Mutating a nanobody against an Aha1-like domain from Nocardia terpenica

The target is the activator of Hsp90 ATPase homologue 1/2-like C-terminal domain-containing protein of Nocardia terpenica.

Target sequence: MSADDTVTNLRRPPVRQSVLVRSTRPHTFDTFVRTLGTWWPLVPYSAGREQVREVRFDRFVGGRVYEIRSDGTEFDWGRVLSWDPPHRFTLTWTMTSAPTEVELSFTELAPALTRVTVEHRGWDKLTDDELAAACALPGGYTGGAYDLGWAHILRCLVSAVEGADPCDVDA

Starting nanobody, numbered sequentially along the chain: QVQLQESGGGLVQPGGSLRLSCAASGSDIRYAYVGWYRQAPGKQREPVAISLSEGVTFYAEPVKGRFTISRDNAQNKVYLQMNSLKPEDTAVYYCWLFDFELRKPSWGQGTQVTVSS

Folding the sequences together gives this model.
């Protein structure tokens, strides 16, 4: 039977990754948004790579999330669609060929234990060639560059919040 | 404006090796994602290896441990070292590149790899 009804319209489901962080929800949320440029693995997950000097996060609906490079030029990562600290926020993600959407959720599991979940969606807006650049490998949509990239990024967040050493993408 | 030219394909016996090369112009590979895809007859093009940076690479499961992607930043080239080749590896291999400033992928014309006795 076809999966083409109201329940099964997800031809390209979201990329979803989670980590557990041994800290309070407010501290975890604040580390994410206030110190983004210090913990985010700018190589390879930025346009400017080694030239990025700062990442700014305007913490309000309509605000920019953007990198500032050593020559003063800027490059937008996205814009804030929703803002609900310390629980969640949503961004447009403009680093893809067509804009996609990233949601960060912070769930308090215990007073000093927070689950951080990223959901990156809107992949149906990309052509197959554009998706190949974004989500492919190894062997398809699941386990591709953004799926593994978000896992890497979230491990770096854990390190930043918990004061541990740098993260490694090699899984 | 980005142009990618593959070379190094050919006929090889099972168990043999080949090294594919991709020369890029119009984009600096240091600031790009690069990779290799392949397409076997009657099948869709599939990813083989992707390099986000020198130290961040991903491989399709069937080629892990046998294929290695690498970069030569000085010559602006991308390589695919293919070892322990199998008949299943027979395909046209395509270089690709994603330039963040252009926000568009670019593709080469492809190079044929044939693995048969």

All structures and outcomes here are predictions from a model, and none has been tested in the laboratory.

The first candidate has lysine in place of Arg30 and leucine in place of Pro105. Predicted binding improves greatly. In the binder's CDR1, Arg30 only grazes the target's Arg49, whereas lysine forms a salt bridge with the neighboring Glu50. In CDR3, leucine rests on the target's helical Glu130 and Ala133, as proline does, but offers a larger nonpolar surface. Either change may help, and this candidate becomes the parent for further mutations.

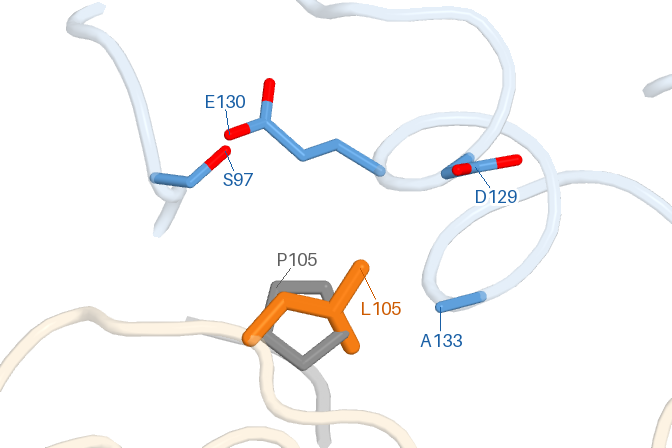
Leucine (orange) in place of Pro105 (gray), with the target's Asp129, Glu130 and Ala133 in blue. Only one of the repeated predictions is pictured each time, with dashes for its possible hydrogen bonds; the text counts only contacts that most of the models share.

Following the introduction of leucine in place of Ile50, phenylalanine in place of Leu52 and tryptophan in place of Phe100, the binder is expected to bind much more weakly. No reliable complex emerges. In the parent, Leu52 of CDR2 fits against the target's Pro44 and Tyr45, and Phe100 of CDR3 against its Ala47 and Met95. Larger rings may crowd these sites, and the parent stays.

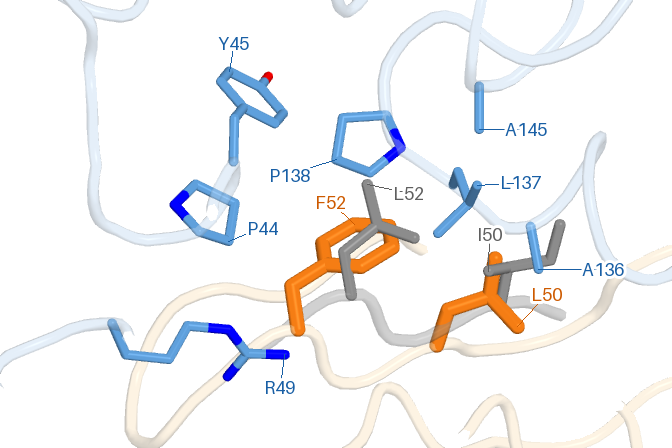
Phenylalanine in place of Leu52 and leucine in place of Ile50, near the target's Pro44, Tyr45 and Leu137.

When valine in place of Ile29, serine in place of Ala32 and isoleucine in place of Val56 are modeled, the complex is stabilized. Isoleucine keeps valine's contact with the target's Pro44 and adds a carbon, while the binder's Leu52 gains the target's Ala145. Better nonpolar packing plausibly outweighs position 32 losing its backbone hydrogen bond to the target's Arg49. Position 29 has no lasting contact either way. All three mutations carry forward.

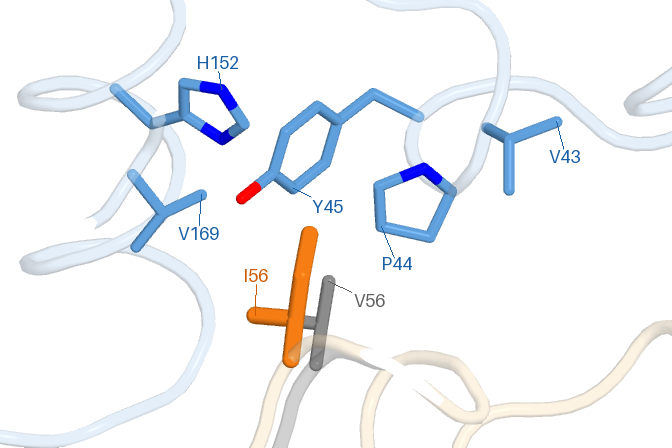
Isoleucine in place of Val56, beside the target's Pro44 and Tyr45.

With lysine in place of Phe58 and serine in place of Lys104, the binder is predicted to grip the target far worse. Position 58, in CDR2, shifts from the target's Leu148 to its Leu137, and position 104 loses a faint touch on the target's Ser97. The framework residues Pro47 and Trp107 also lose packing, suggesting that the binder sits differently. Neither mutation is kept.

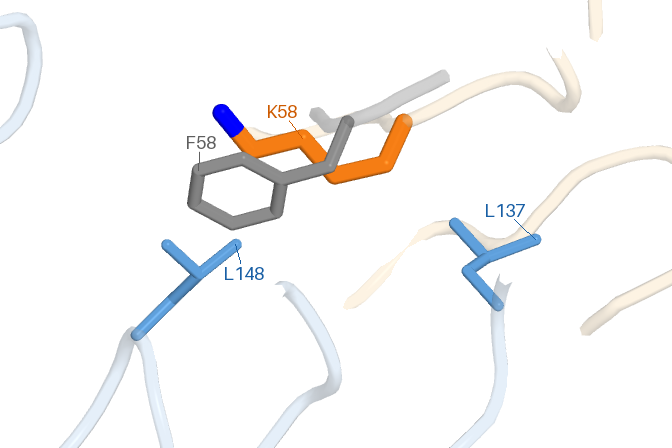
Lysine in place of Phe58, with the target's Leu137 and Leu148.

Arginine in place of Ile56, histidine in place of Phe58 and alanine in place of Leu105 probably leave the binder binding far less tightly. The model cannot place it with confidence. Three hydrophobic side chains, which cover the target's Pro44, Leu148 and Glu130 respectively, become polar or small at once, likely sacrificing too much packing. The parent is unchanged.

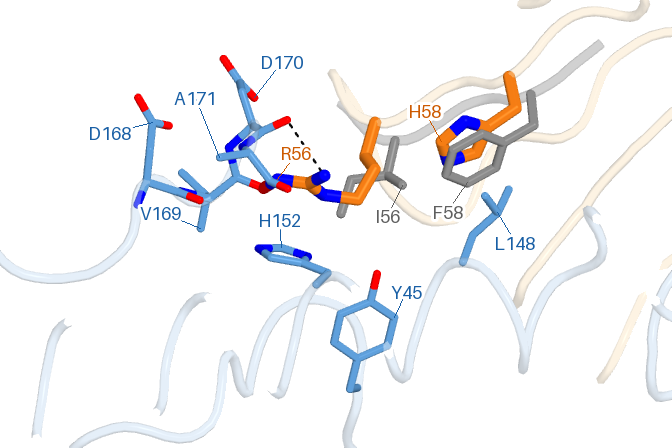
Arginine in place of Ile56 and histidine in place of Phe58, near the target's Tyr45, Leu148 and His152.

Computed binding deteriorates sharply with alanine in place of Ile56 and tyrosine in place of Phe58. The new residues still reach the target's Pro44 and Leu148, and the binder gains backbone-directed hydrogen bonds elsewhere. However, alanine covers less surface, and the binder's Leu52 and Trp107 lose the target's Ala145 and Ala132. Thinner packing may be the cost, and both mutations are dropped.

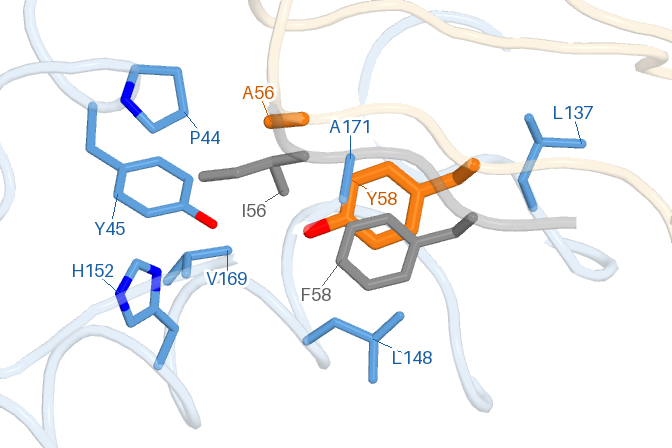
Alanine in place of Ile56 and tyrosine in place of Phe58, with the target's Pro44 and Leu148.

With lysine in place of Arg103, serine in place of Lys104 and alanine in place of Leu105, predicted binding is much weaker. The parent's Arg103 lies on the target's Phe75 and hydrogen-bonds to its Asp76 backbone and Thr94. Lysine, lacking the flat guanidinium group, keeps a bond to the Thr94 backbone but leaves the other two residues. Alanine hardly reaches the target's helix, and the salt bridges from the binder's Lys30 and Arg45 disappear. The parent is retained.

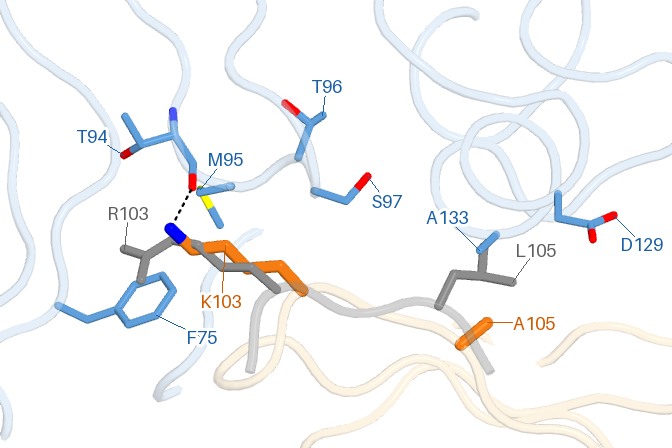
Lysine in place of Arg103 and alanine in place of Leu105, near the target's Phe75, Thr94 and Ala133.

Tyrosine in place of Gly55, lysine in place of Phe58 and arginine in place of Leu102 stabilize the modeled complex. Positions 55 and 102 make no steady contact before or after. This time Lys58 stays on the target's Leu148, presumably through its hydrocarbon stem, and the binder's Ile50, Leu52 and Ser53 gain packing on the target's Ala145, Leu148 and Pro44. CDR2 appears to settle more closely. Given its earlier showing, Lys58 cannot take the credit alone. This candidate becomes the parent.

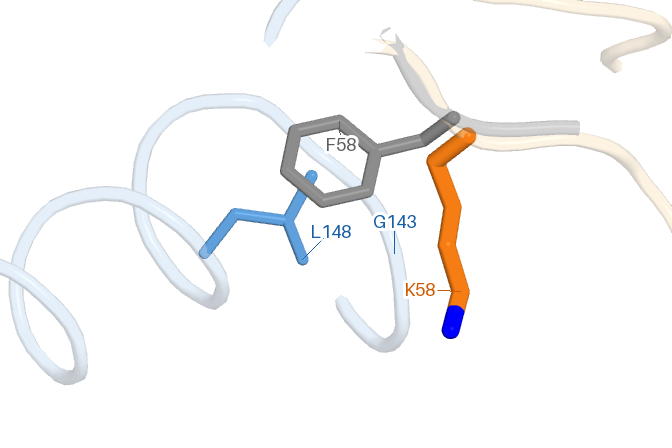
Lysine in place of Phe58, beside the target's Gly143 and Leu148.

With phenylalanine in place of both Lys58 and Leu105, the modeled grip is worse. Phe58 keeps the target's Leu148, and Phe105 reaches its Ser97 and Ala134 but leaves Ala132. The binder's Tyr37 also loses its packing and hydrogen bond there, and Tyr33 leaves the target's Ala145. The ring at 105 may nudge the binder along the helix. The parent stands.

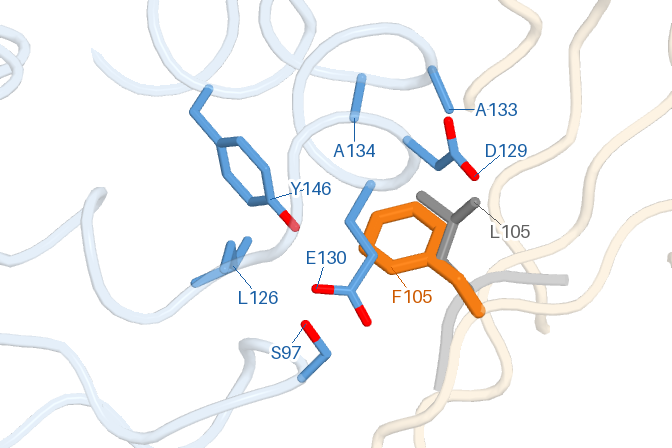
Phenylalanine in place of Leu105, with the target's Ser97, Glu130, Ala133 and Ala134.

Valine in place of Tyr31, lysine in place of Tyr33 and phenylalanine in place of Trp96 probably leave binding far looser. No dependable pose is found. The parent's three rings cover the target's Gly48 and Arg49, Ala145, and Ala132 and Ala133, respectively. Glycine and alanine offer shallow surfaces that likely suit broad rings, and these mutations are discarded.

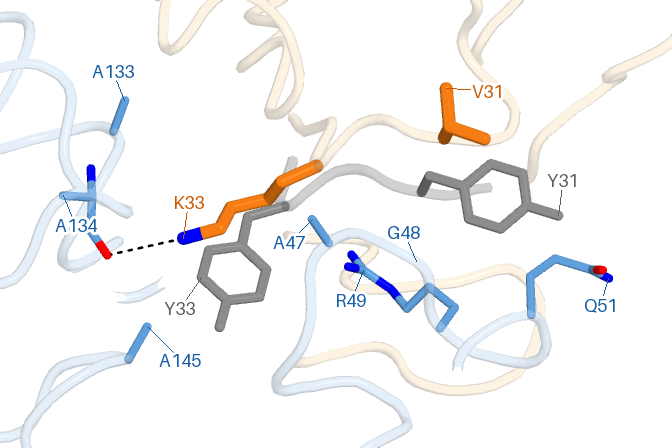
Lysine in place of Tyr33 and valine in place of Tyr31, near the target's Gly48, Arg49 and Ala145.

Predicted binding deteriorates greatly with threonine in place of Ser32, isoleucine in place of Leu52 and valine in place of Arg103. The binder's position becomes uncertain. In the parent, the backbones of Ser32 and Leu52 both hydrogen-bond to the target's Arg49, and side chains that branch next to the backbone may disturb this. Valine also cannot supply arginine's hydrogen bonds. None carries forward.

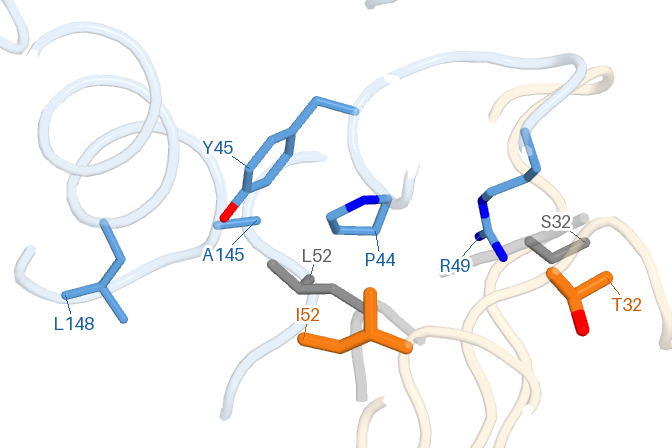
Isoleucine in place of Leu52 and threonine in place of Ser32, with the target's Pro44, Tyr45 and Arg49.

Following a change to valine in place of Phe98, glutamine in place of Arg103 and tyrosine in place of Leu105, much weaker binding is expected. The model settles on no clear arrangement. Valine may be too short to cover the target's Met95 and Thr96 as Phe98 does, and glutamine lacks arginine's reach and charge. The parent remains.

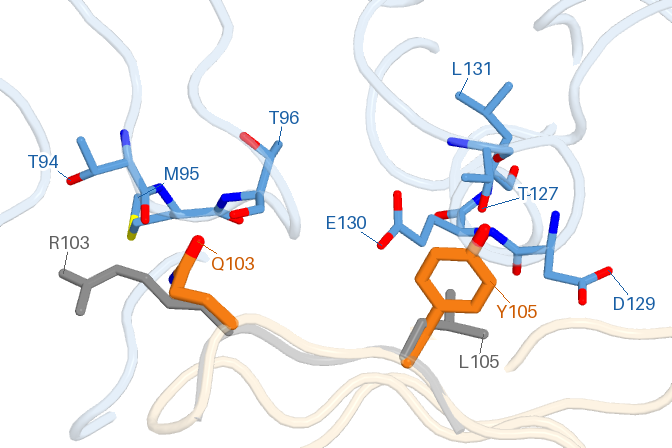
Glutamine in place of Arg103 and tyrosine in place of Leu105, overlaid on the parent's pose near the target's Thr94 and Glu130.

When isoleucine in place of Tyr33 and methionine in place of Trp96 are modeled, the complex is strongly destabilized. Isoleucine leaves the target's Ala145 and just brushes its Ala133, while methionine covers only Ala133 of tryptophan's two alanines. The binder's Ser32 and Tyr37 lose their hydrogen bonds to the target's Arg49 and Ala132. Hydrophobicity without a ring's breadth seems insufficient, and both mutations are set aside.

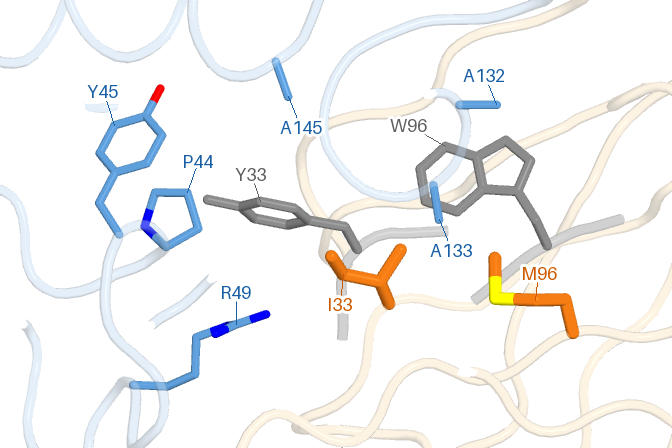
Isoleucine in place of Tyr33 and methionine in place of Trp96, with the target's Ala132, Ala133 and Ala145.

With glycine in place of Leu52, tyrosine in place of Phe98 and lysine in place of Arg103, the computed grip is far worse. No trustworthy pose results. Glycine removes a side chain that spans the target's Pro44, Tyr45, Ala145 and Leu148, probably leaving a gap, and lysine again removes the guanidinium group. The added hydroxyl at 98 cannot be judged separately. The parent is kept.

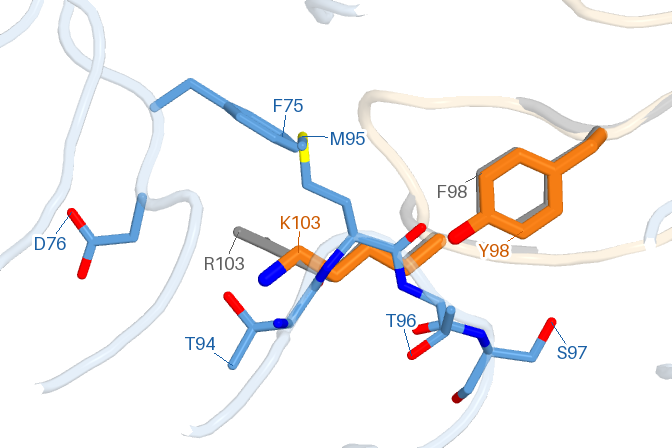
Lysine in place of Arg103 and tyrosine in place of Phe98, overlaid on the parent's pose near the target's Phe75, Thr94 and Met95.

Glutamine in place of Ser53, aspartate in place of Glu101 and arginine in place of Leu105 are predicted to leave binding much less tight. The binding mode is unresolved. Aspartate may be too short for Glu101's salt bridge with the target's Arg69, and glutamine may crowd the target's Pro44. Although the helix beside position 105 is acidic, arginine there does not rescue the set, which is dropped.

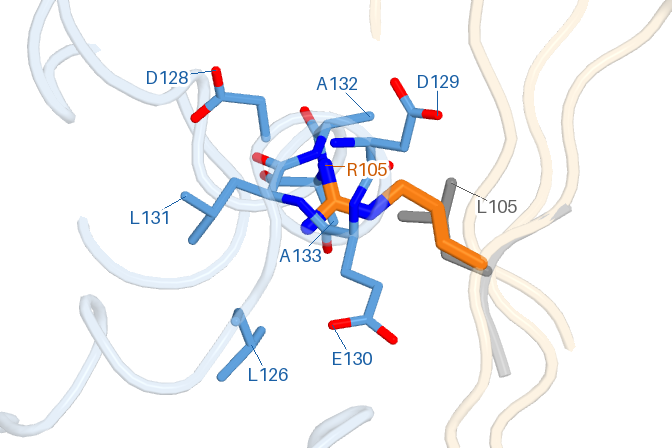
Arginine in place of Leu105, overlaid on the parent's pose beside the target's Asp129, Glu130 and Ala133.

Modeled binding deteriorates markedly with threonine in place of Lys58 and valine in place of Trp96. Threonine only skims the target's Gly143 and Leu148, and valine loses hold of its Ala132 and Ala133. The binder's Tyr33 and Ile50 also leave the target's Ala145. Both replacements appear too short, and neither is adopted.

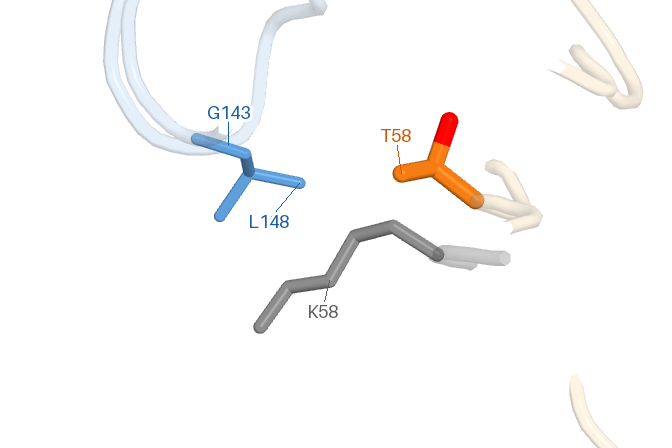
Threonine in place of Lys58, near the target's Gly143 and Leu148.

With valine in place of both Ile50 and Leu52 and leucine in place of Phe98, the binder is expected to bind far more weakly. It has no convincing placement. All three stay hydrophobic but shrink, which probably loosens packing around the target's Ala145 and Met95. The parent carries on.

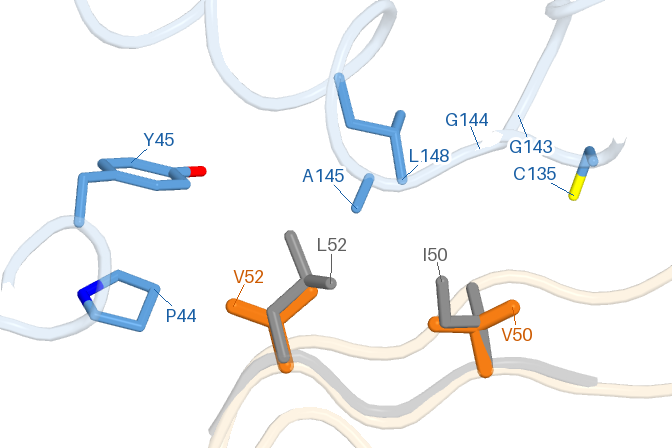
Valine in place of Leu52 and Ile50, overlaid on the parent's pose near the target's Pro44, Gly144 and Ala145.

When alanine in place of Ser32 and phenylalanine in place of both Lys58 and Leu105 are modeled, the complex is destabilized. Alanine preserves the backbone bond to the target's Arg49. As with the two phenylalanines alone, Phe105 spreads toward the target's Ala134 while the binder's Tyr33 and Tyr37 lose contacts, pointing to that pair as the likely cause. The parent is not replaced.

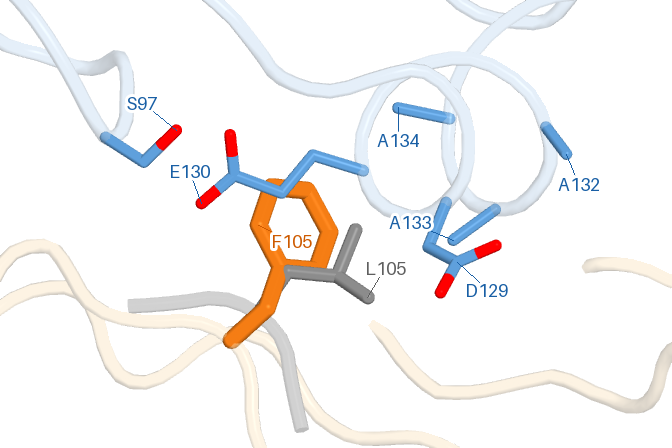
Phenylalanine in place of Leu105, beside the target's Ser97, Glu130, Ala132 and Ala134.

The best design overall carries Val29, Lys30, Ser32, Tyr55, Ile56, Lys58, Arg102 and Leu105. It has a confidently modeled interface and is predicted to bind far better than the starting nanobody.

Final sequence: QVQLQESGGGLVQPGGSLRLSCAASGSDVKYSYVGWYRQAPGKQREPVAISLSEYITKYAEPVKGRFTISRDNAQNKVYLQMNSLKPEDTAVYYCWLFDFERRKLSWGQGTQVTVSS

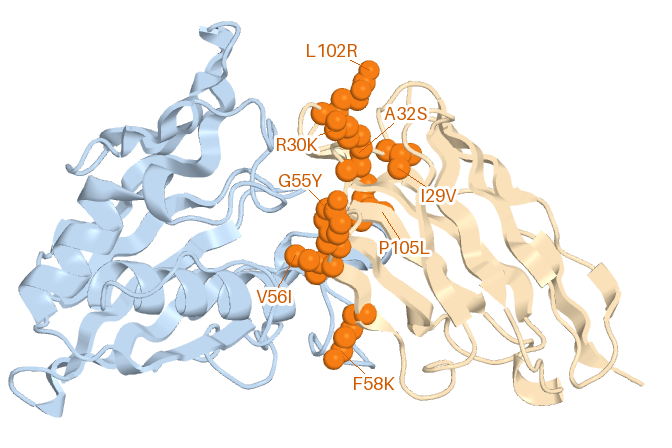
The final complex, with the target in pale blue, the binder in pale orange and the side chains that differ from the start as orange spheres.

Because the mutations come in groups, the lessons for individual positions are inferences. The predictions favor closely fitted aliphatic side chains at binder positions 50, 52 and 56, over the target's Pro44, Tyr45, Ala145 and Leu148, and a side chain at 58 long enough to lie on that leucine. They favor broad rings at binder positions 31, 33, 96, 98 and 100, covering the target's Gly48, helical alanines and Met95 loop. Leucine at 105, supported by framework Tyr37 and Trp107, suits the helix around the target's Ala132.

The favored polar anchors are salt bridges from the binder's Lys30, Arg45 and Glu101 to the target's Glu50, Asp129 and Arg69, backbone bonds from positions 32 and 52 to the target's Arg49, and Arg103 reaching the target's Phe75, Asp76 and Thr94. The predictions argue against replacing Leu52 or Arg103, shrinking the aromatic residues, or putting alanine or a bulky ring at 105.